# A nanobody against the pseudopilin GspG

The surface this nanobody covers has two parts: one face of a helix, mixing charged and hydrophobic side chains, and the loops beside it. It belongs to GspG, the major pseudopilin of the type II secretion system in Gammaproteobacteria.

Target sequence: LASLVVPNLLGSKEKADRQKAISDIVALENALDMYRLDNGRYPTTEQGLEALIQQPANMADSRNYRTGGYIKRLPKDPWGNDYQYLSPGE

Starting nanobody: EVQLVESGGGQVETGGSLRLSCQASGSTKNIPLDAWFRQRPGKEREFVATITRSGIITTYGSSVKGRFTISRDNAKSTVYLQMNSLKPEDTAVYYCYAYWRESESWGQGTQVTVSS

Modelled complex:
Amino acid sequence: LASLVVPNLLGSKEKADRQKAISDIVALENALDMYRLDNGRYPTTEQGLEALIQQPANMADSRNYRTGGYIKRLPKDPWGNDYQYLSPGE
Amino acid sequence: EVQLVESGGGQVETGGSLRLSCQASGSTKNIPLDAWFRQRPGKEREFVATITRSGIITTYGSSVKGRFTISRDNAKSTVYLQMNSLKPEDTAVYYCYAYWRESESWGQGTQVTVSS
């Protein structure tokens, strides 16, 4: 287990972190697009990314909200921070 | 091939502000992710901020969150880093980063120096 492969994996950790962030962002944007297809708009900035995992309380008329949400869980970035969201609007 | 050029670095006193710009050229259309990294003296390069092509998703390193803001202007192929409430520990070379089609591009860096 303590082979030469382990040092190579450690040497590429920064690249793996960047690749995870890219993968997370793609998944979040795909989920936002699915939300918009179902509900006619992106979540508001106030509703946030949480709208992707449970129906926002202030959705007045959305029976089109997908049961179980649009992403299984909100990822954190590889450096331990929450992704921030700014609604593009309609 | 994408080329990135940073600008806006310089010297500023503690508590001051600077705005960094990253101009992209070459085959830059639809770059899906841009970021800023920095390398402080004697330290490894560390993450500062990232933004998607659309600007919808951002994230920040915990040491800069609330003080730095990343933004972009896709018509100008430019990504910005607004740095407020600067501290001496923000002294570093700041690098612009772009990821596209399994390729990574880095700028040559711009020096930011925050004096006490």

Numbering is sequential along each chain, without an antibody scheme. Every structure and outcome here is computed, and none is measured. Each mutant is made from and compared with the current lead, initially the starting nanobody.

## 1. I57D and Y97W

Problem: Do I57D and Y97W together affect binding?

Solution: They seem to: predicted binding weakens sharply. In the lead, I57 of CDR2 packs against target L28 and Y83, and Y97 of CDR3 against target R18. The mutant has no reliable pose. A charge in a hydrophobic site is plausibly costly, but the bulkier tryptophan could also be responsible.

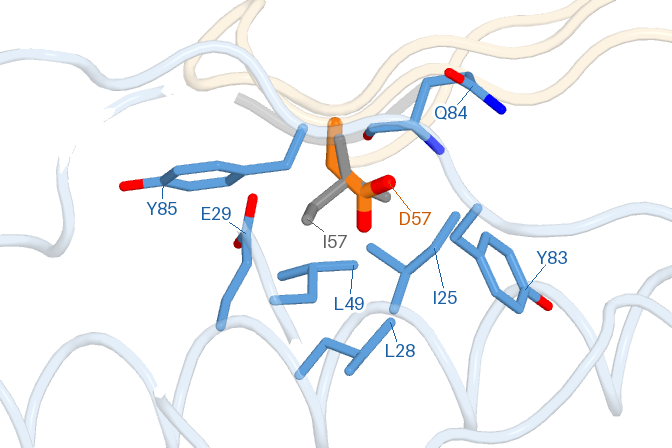
I57D laid onto the lead's pose near target L28 and Y83, with the old side chain gray, the new one orange and target residues blue. The close-ups each come from a single predicted structure, whose polar contacts are dashed; some don't hold up in repeat predictions, and the text doesn't count them.

## 2. S54T

Problem: Is S54T a neutral change?

Solution: Yes, it is predicted to be neutral. Serine and threonine both offer a hydroxyl, and either one hydrogen-bonds from this CDR2 position to target E29. The lead keeps serine.

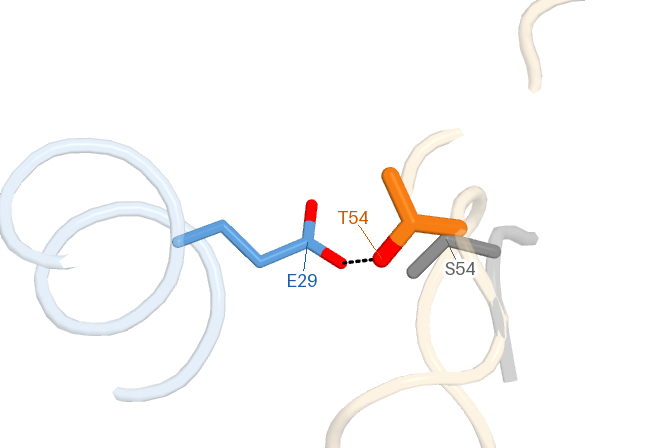
S54T beside target E29.

## 3. I57V

Problem: Does binding rise after I57V?

Solution: No, the prediction stays flat. The shorter valine loses target L28 but still packs on Y83, so a smaller hydrocarbon seems adequate. The lead keeps isoleucine.

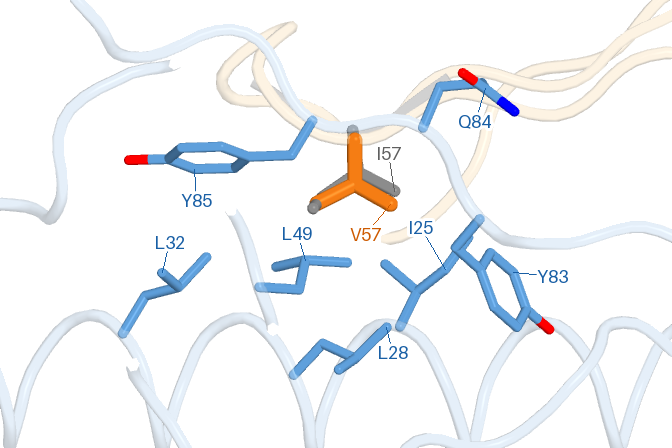
I57V near target L28 and Y83.

## 4. I57K and E104D

Problem: Do I57K and E104D give a stronger binder, a weaker one, or no change?

Solution: A much weaker binder is predicted. No dependable pose remains. Lysine brings charge to the hydrophobic site, while aspartate shortens the CDR3 side chain that forms a salt bridge with target R18. Either could contribute.

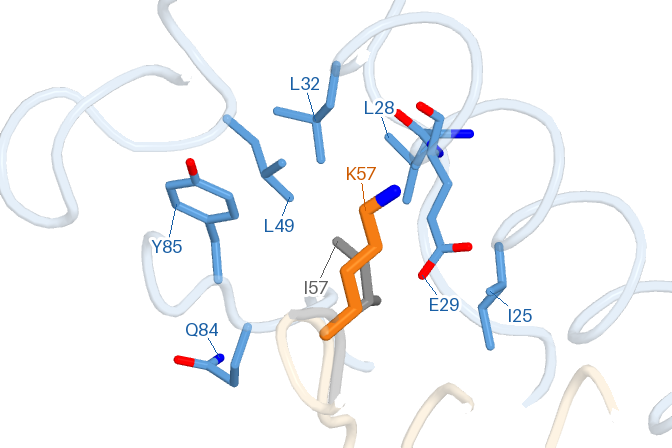
I57K laid onto the lead's pose near target L28, L32 and L49.

## 5. L33R and I57T

Problem: Does combining L33R with I57T affect binding?

Solution: It seems to: modelled binding drops steeply. The lead's L33, in CDR1, rests on target I22 and I25, while its I57 meets L28 and Y83. Both mutations put polar groups where hydrocarbon was, which may be why no convincing pose emerges. Their effects cannot be separated.

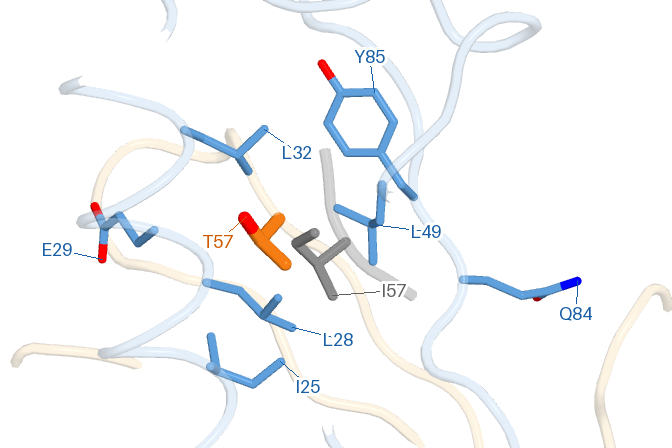
I57T near target I25, L28 and L32.

## 6. E104I

Problem: Is E104I neutral for binding?

Solution: Yes, as computed. The salt bridge to target R18 gives way to a glancing contact, and binder Y97 gains a hydrogen bond to that arginine. In the framework, F37 loses R18, while R45 loses its salt bridge to target E14 and its unfavorable proximity to R18. The E104 bridge appears dispensable, though the lead retains it.

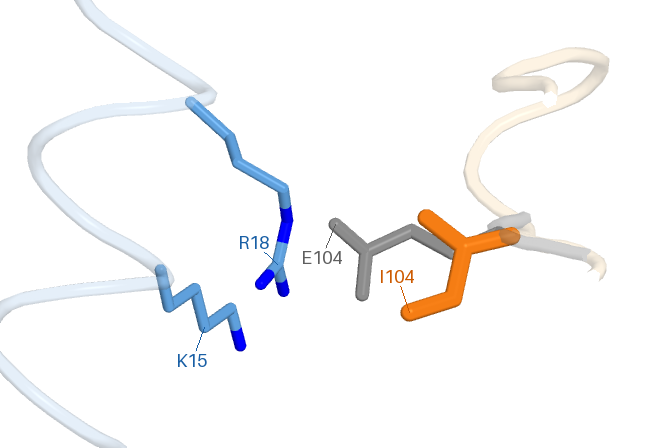
E104I near target K15 and R18.

## 7. I57Y

Problem: Does I57Y raise binding?

Solution: No, predicted binding falls a long way. This mutation alone leaves the complex without a trustworthy pose. The site by target L28 and Y83 accepts isoleucine or valine, so tyrosine is probably too bulky, or its hydroxyl too polar.

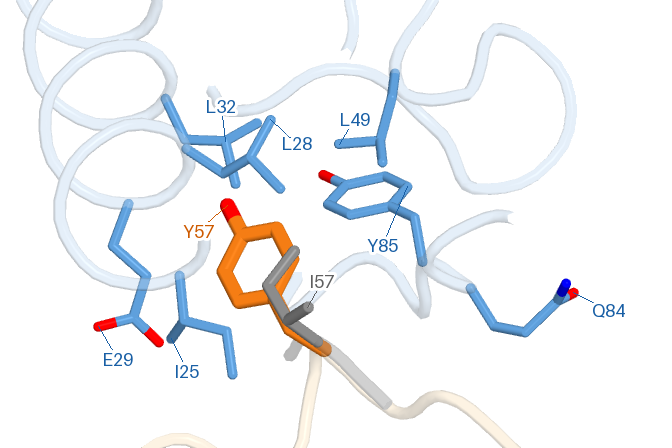
I57Y laid onto the lead's pose near target L28, L32 and Y85.

## 8. L33Y and T59Q

Problem: With L33Y and T59Q, is the binder stronger, weaker or unchanged?

Solution: Unchanged, by prediction. Tyrosine keeps target I22 and I25 and adds A21. In CDR2, glutamine preserves threonine's hydrogen bond to target D77, trading Y83 packing for a bond to the D82 backbone. Binder I57 also reaches target L32. The added contacts bring no net benefit, and neither mutation is kept.

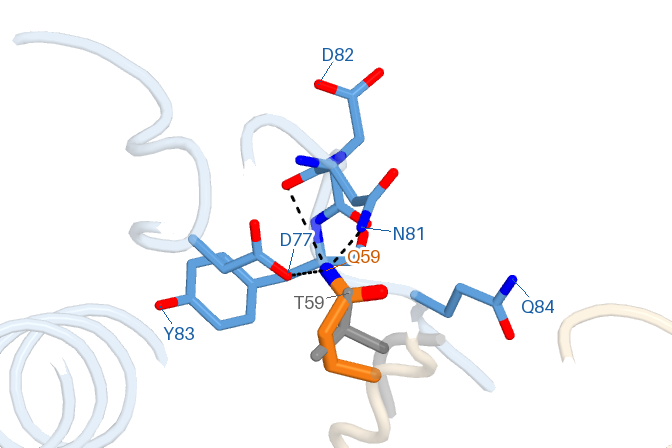
T59Q near target D77, D82 and Y83.

## 9. I57N and Y99I

Problem: Do I57N and Y99I affect binding?

Solution: Apparently so: the modelled binder is far weaker. Its pose is too uncertain to read. Asparagine puts an amide into the site by target L28 and Y83, and isoleucine replaces the CDR3 ring resting on target I22. Polarity at 57 is a recurring suspect, but is not isolated here.

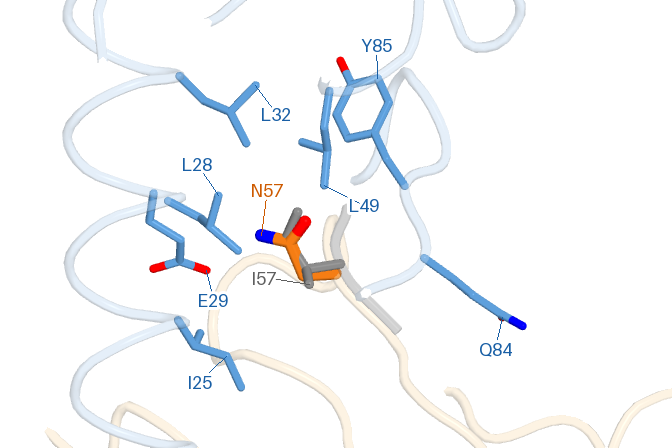
I57N near target L28, L32 and L49.

## 10. I57L and T58L

Problem: Is the pairing of I57L and T58L neutral?

Solution: Yes, the prediction is essentially level. L57 exchanges target Y83 for E29, L32, L49 and Y85, keeping L28. Its neighbor L58 retains the backbone hydrogen bond to target Q84 and adds packing on L86. Binder I56 gains target Y42, but binder L33 and T59 lose packing on I22 and D77 respectively. Gains and losses may cancel, and the lead stands.

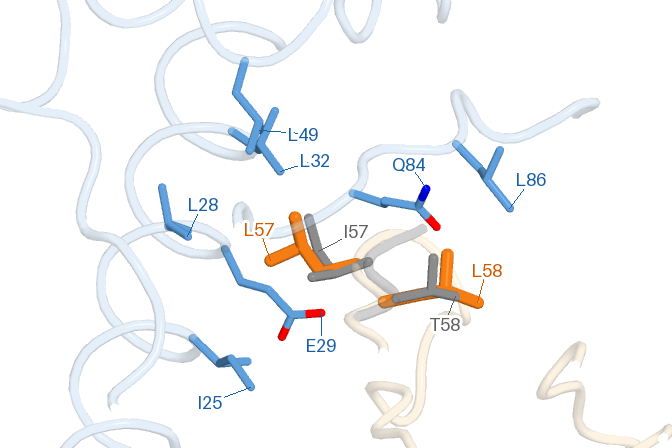
I57L and T58L near target L28, L32, Q84 and L86.

## 11. E102G

Problem: Does binding rise with E102G?

Solution: No, computed binding stays flat. Neither glutamate nor glycine makes a lasting target contact from this CDR3 position. The mutation is not kept.

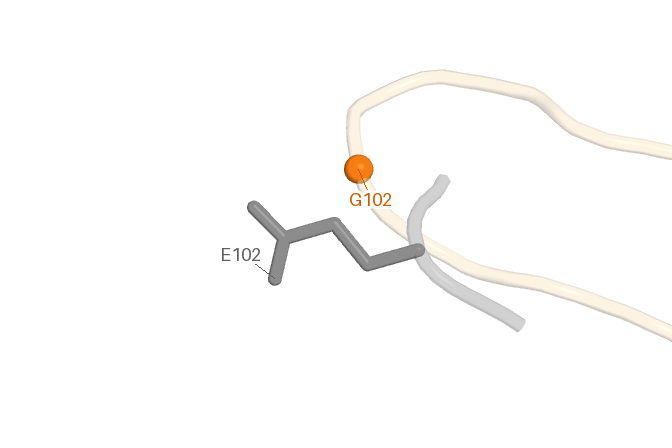
E102G, with no target residue close enough to draw.

## 12. T58I and W100D

Problem: Where do T58I and W100D belong: stronger, weaker or no change?

Solution: No change is predicted. Position 58 keeps its bond to target Q84, which uses only backbone atoms. Position 100, in CDR3, has no persistent contact before or after. Binder L33 loses target I22 without evident cost. The lead stays.

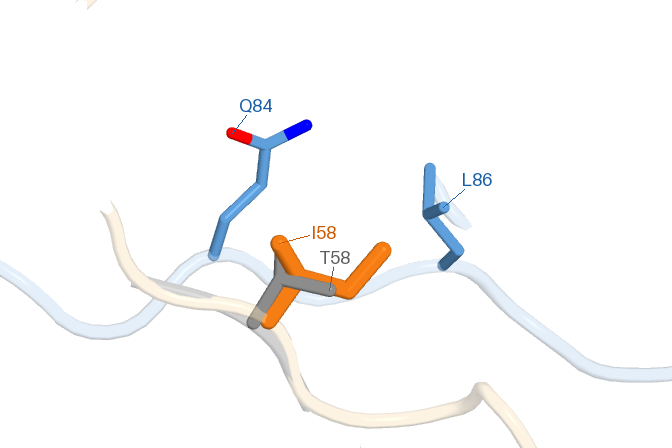
T58I near target Q84 and L86.

## 13. T52S

Problem: Does T52S affect binding?

Solution: It seems to: predicted binding improves greatly. Threonine in CDR2 packs on target I25 and E29 and hydrogen-bonds to E29. Serine keeps only the hydrogen bond. Perhaps removing the methyl lets the loop settle against the helix, though the contacts alone do not explain the gain. This mutant becomes the current lead.

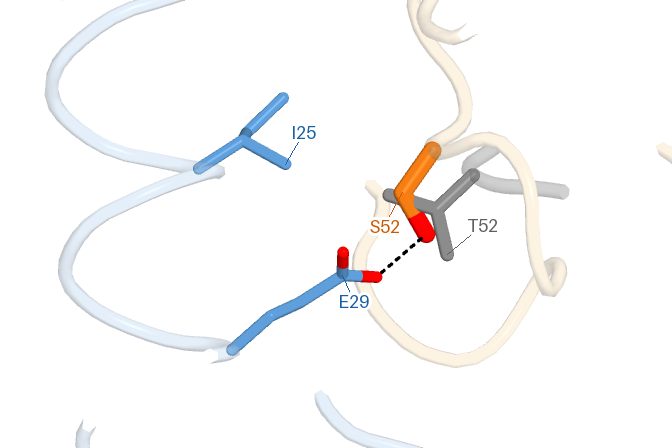
T52S beside target I25 and E29.

## 14. I56R and T58I

Problem: Are I56R and T58I together neutral?

Solution: No, they are predicted to be beneficial. In CDR2, I56 offers packing on target P88 and a backbone bond to L86. Arginine keeps both, packs on Y42 and Y85, and forms salt bridges with target E29 and D33. I58 keeps its Q84 bond and adds target L86, while I57 gains target E29. Charge pairing is an attractive explanation, but this mutant cannot divide the credit. Both mutations enter the lead.

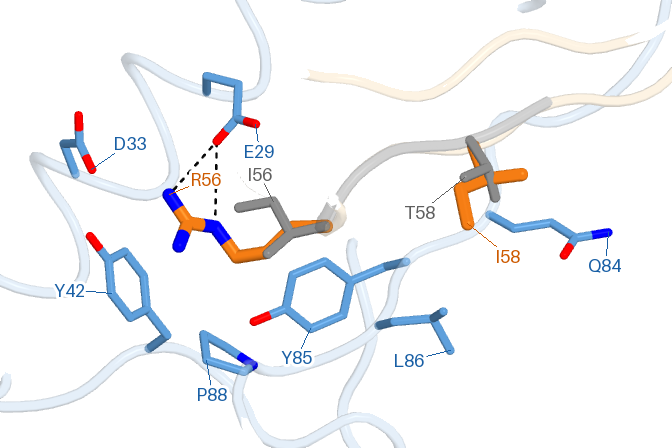
I56R and T58I near target E29, D33, Y42 and L86.

## 15. R56S

Problem: Does binding rise after R56S?

Solution: No, it falls in the prediction. Serine keeps target Y85, P88 and the L86 backbone bond, even adding another bond to that backbone. But both salt bridges and the Y42 packing vanish, and binder I57 and I58 lose target E29 and L86 respectively. Arginine's reach and charge probably matter, and it stays.

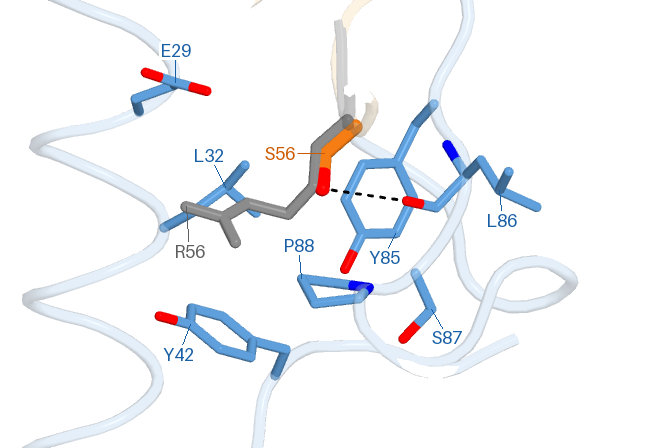
R56S near target E29, Y42, L86 and P88.

## 16. P32V and T59S

Problem: Do P32V and T59S make the binder stronger, weaker or no different?

Solution: Stronger, as modelled. In CDR1, proline has no steady contact, and valine only grazes target V26. S59 keeps the hydrogen bond to target D77 and the packing on D77 and Y83, but lacks the bond this lead's threonine makes to the D82 backbone. Binder I57 loses target I25. These contacts do not account for the gain, and either mutation could supply it. Both join the lead.

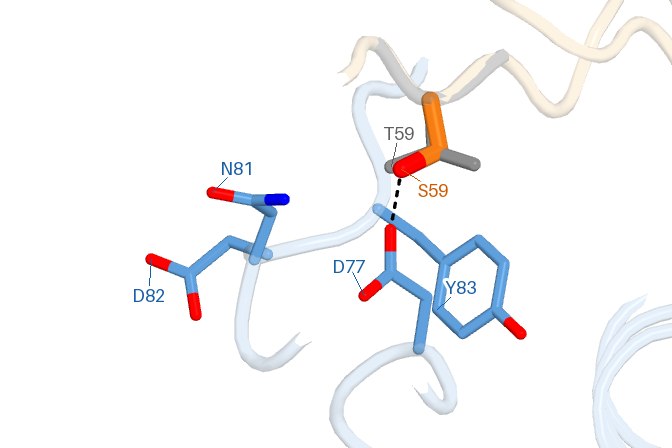
T59S near target D77, D82 and Y83.

## 17. I58V

Problem: Does I58V affect binding?

Solution: It doesn't appear to, in the prediction. Valine keeps the backbone bond to target Q84 and packs on Q84 instead of L86. The backbone seems to matter more here than the side chain. The lead keeps isoleucine.

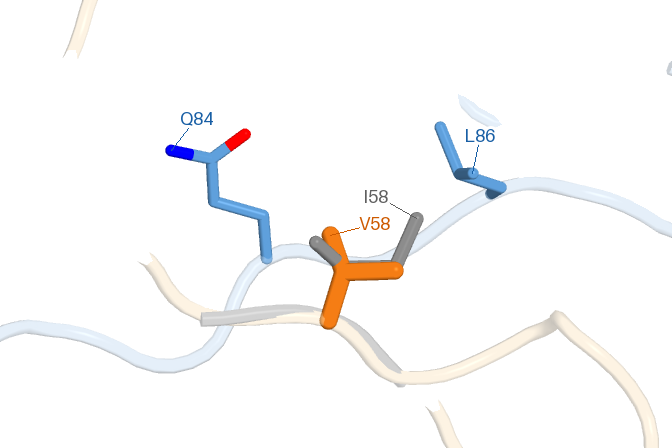
I58V near target Q84 and L86.

## 18. Y99S

Problem: Is Y99S a neutral change?

Solution: Yes, it is computed to be neutral. Serine still touches target I22, so the ring seems unnecessary. Elsewhere, binder F37 gains target W79 and binder I58 loses target L86. The lead is unchanged.

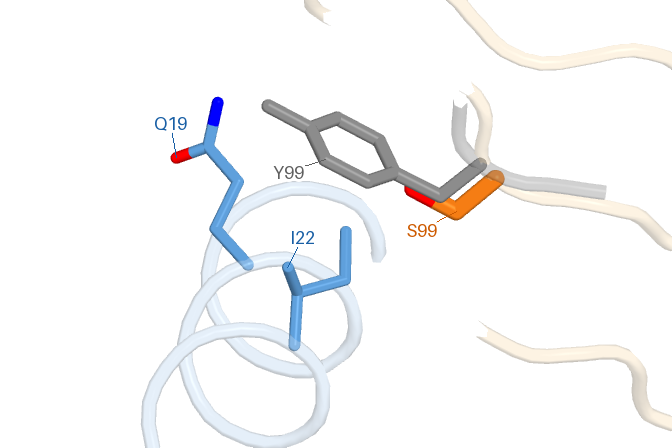
Y99S near target Q19 and I22.

## 19. S59N

Problem: Does binding rise after S59N?

Solution: No, predicted binding falls sharply. Asparagine keeps serine's hydrogen bond to target D77 and its packing on D77 and Y83, and binder I57 regains target I25. The contacts leave the loss unexplained. Size alone is a poor answer, since the larger glutamine is tolerated in mutant 8, albeit in a different background. Serine stays.

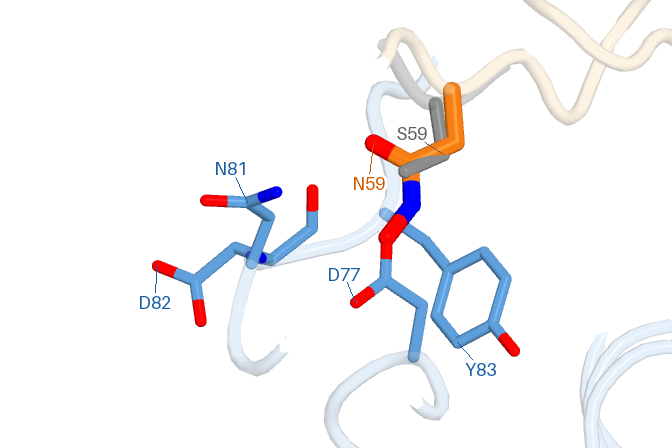
S59N near target D77, N81 and Y83.

## What this target wants

The best design is mutant 16, carrying P32V, T52S, I56R, T58I and T59S. It is predicted to bind far better than the start, with a confidently modelled interface.

Final nanobody: EVQLVESGGGQVETGGSLRLSCQASGSTKNIVLDAWFRQRPGKEREFVATISRSGRIISYGSSVKGRFTISRDNAKSTVYLQMNSLKPEDTAVYYCYAYWRESESWGQGTQVTVSS

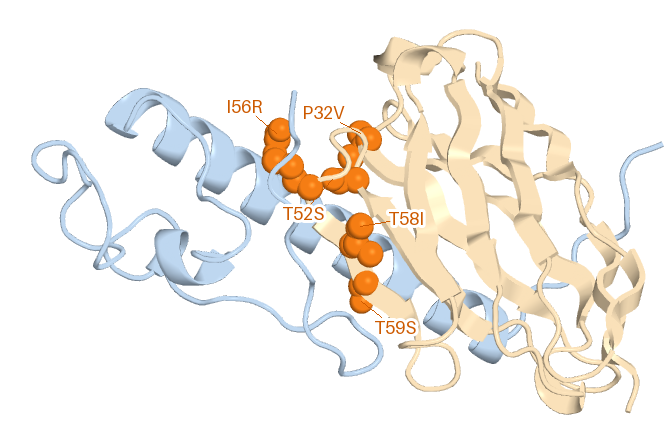
The final complex, with the target pale blue, the binder pale orange and side chains that differ from the start as orange spheres.

The predictions favor an interface centered on CDR2. Hydroxyls at binder positions 52 and 54 meet target E29, with serine strongly preferred to threonine at 52. Arginine at 56 reaches target E29 and D33. Position 57 suits a modest aliphatic side chain among target L28, L32, L49 and Y83. The backbones of 56 and 58 pair with target L86 and Q84, leaving some freedom of side chain at 58. Serine at 59, adopted together with valine at 32, bonds to target D77.

Around this core, binder L33 covers target I22 and I25, F47 rests on W79, and F37, Y97, E104 and W106 surround R18. The CDR3 positions 99, 100, 102 and 104 appear forgiving.

The predictions argue against tyrosine at 57, asparagine at 59 and shortening R56 to serine. Charged or polar residues at 57 also look risky, although each is tested only alongside a second mutation.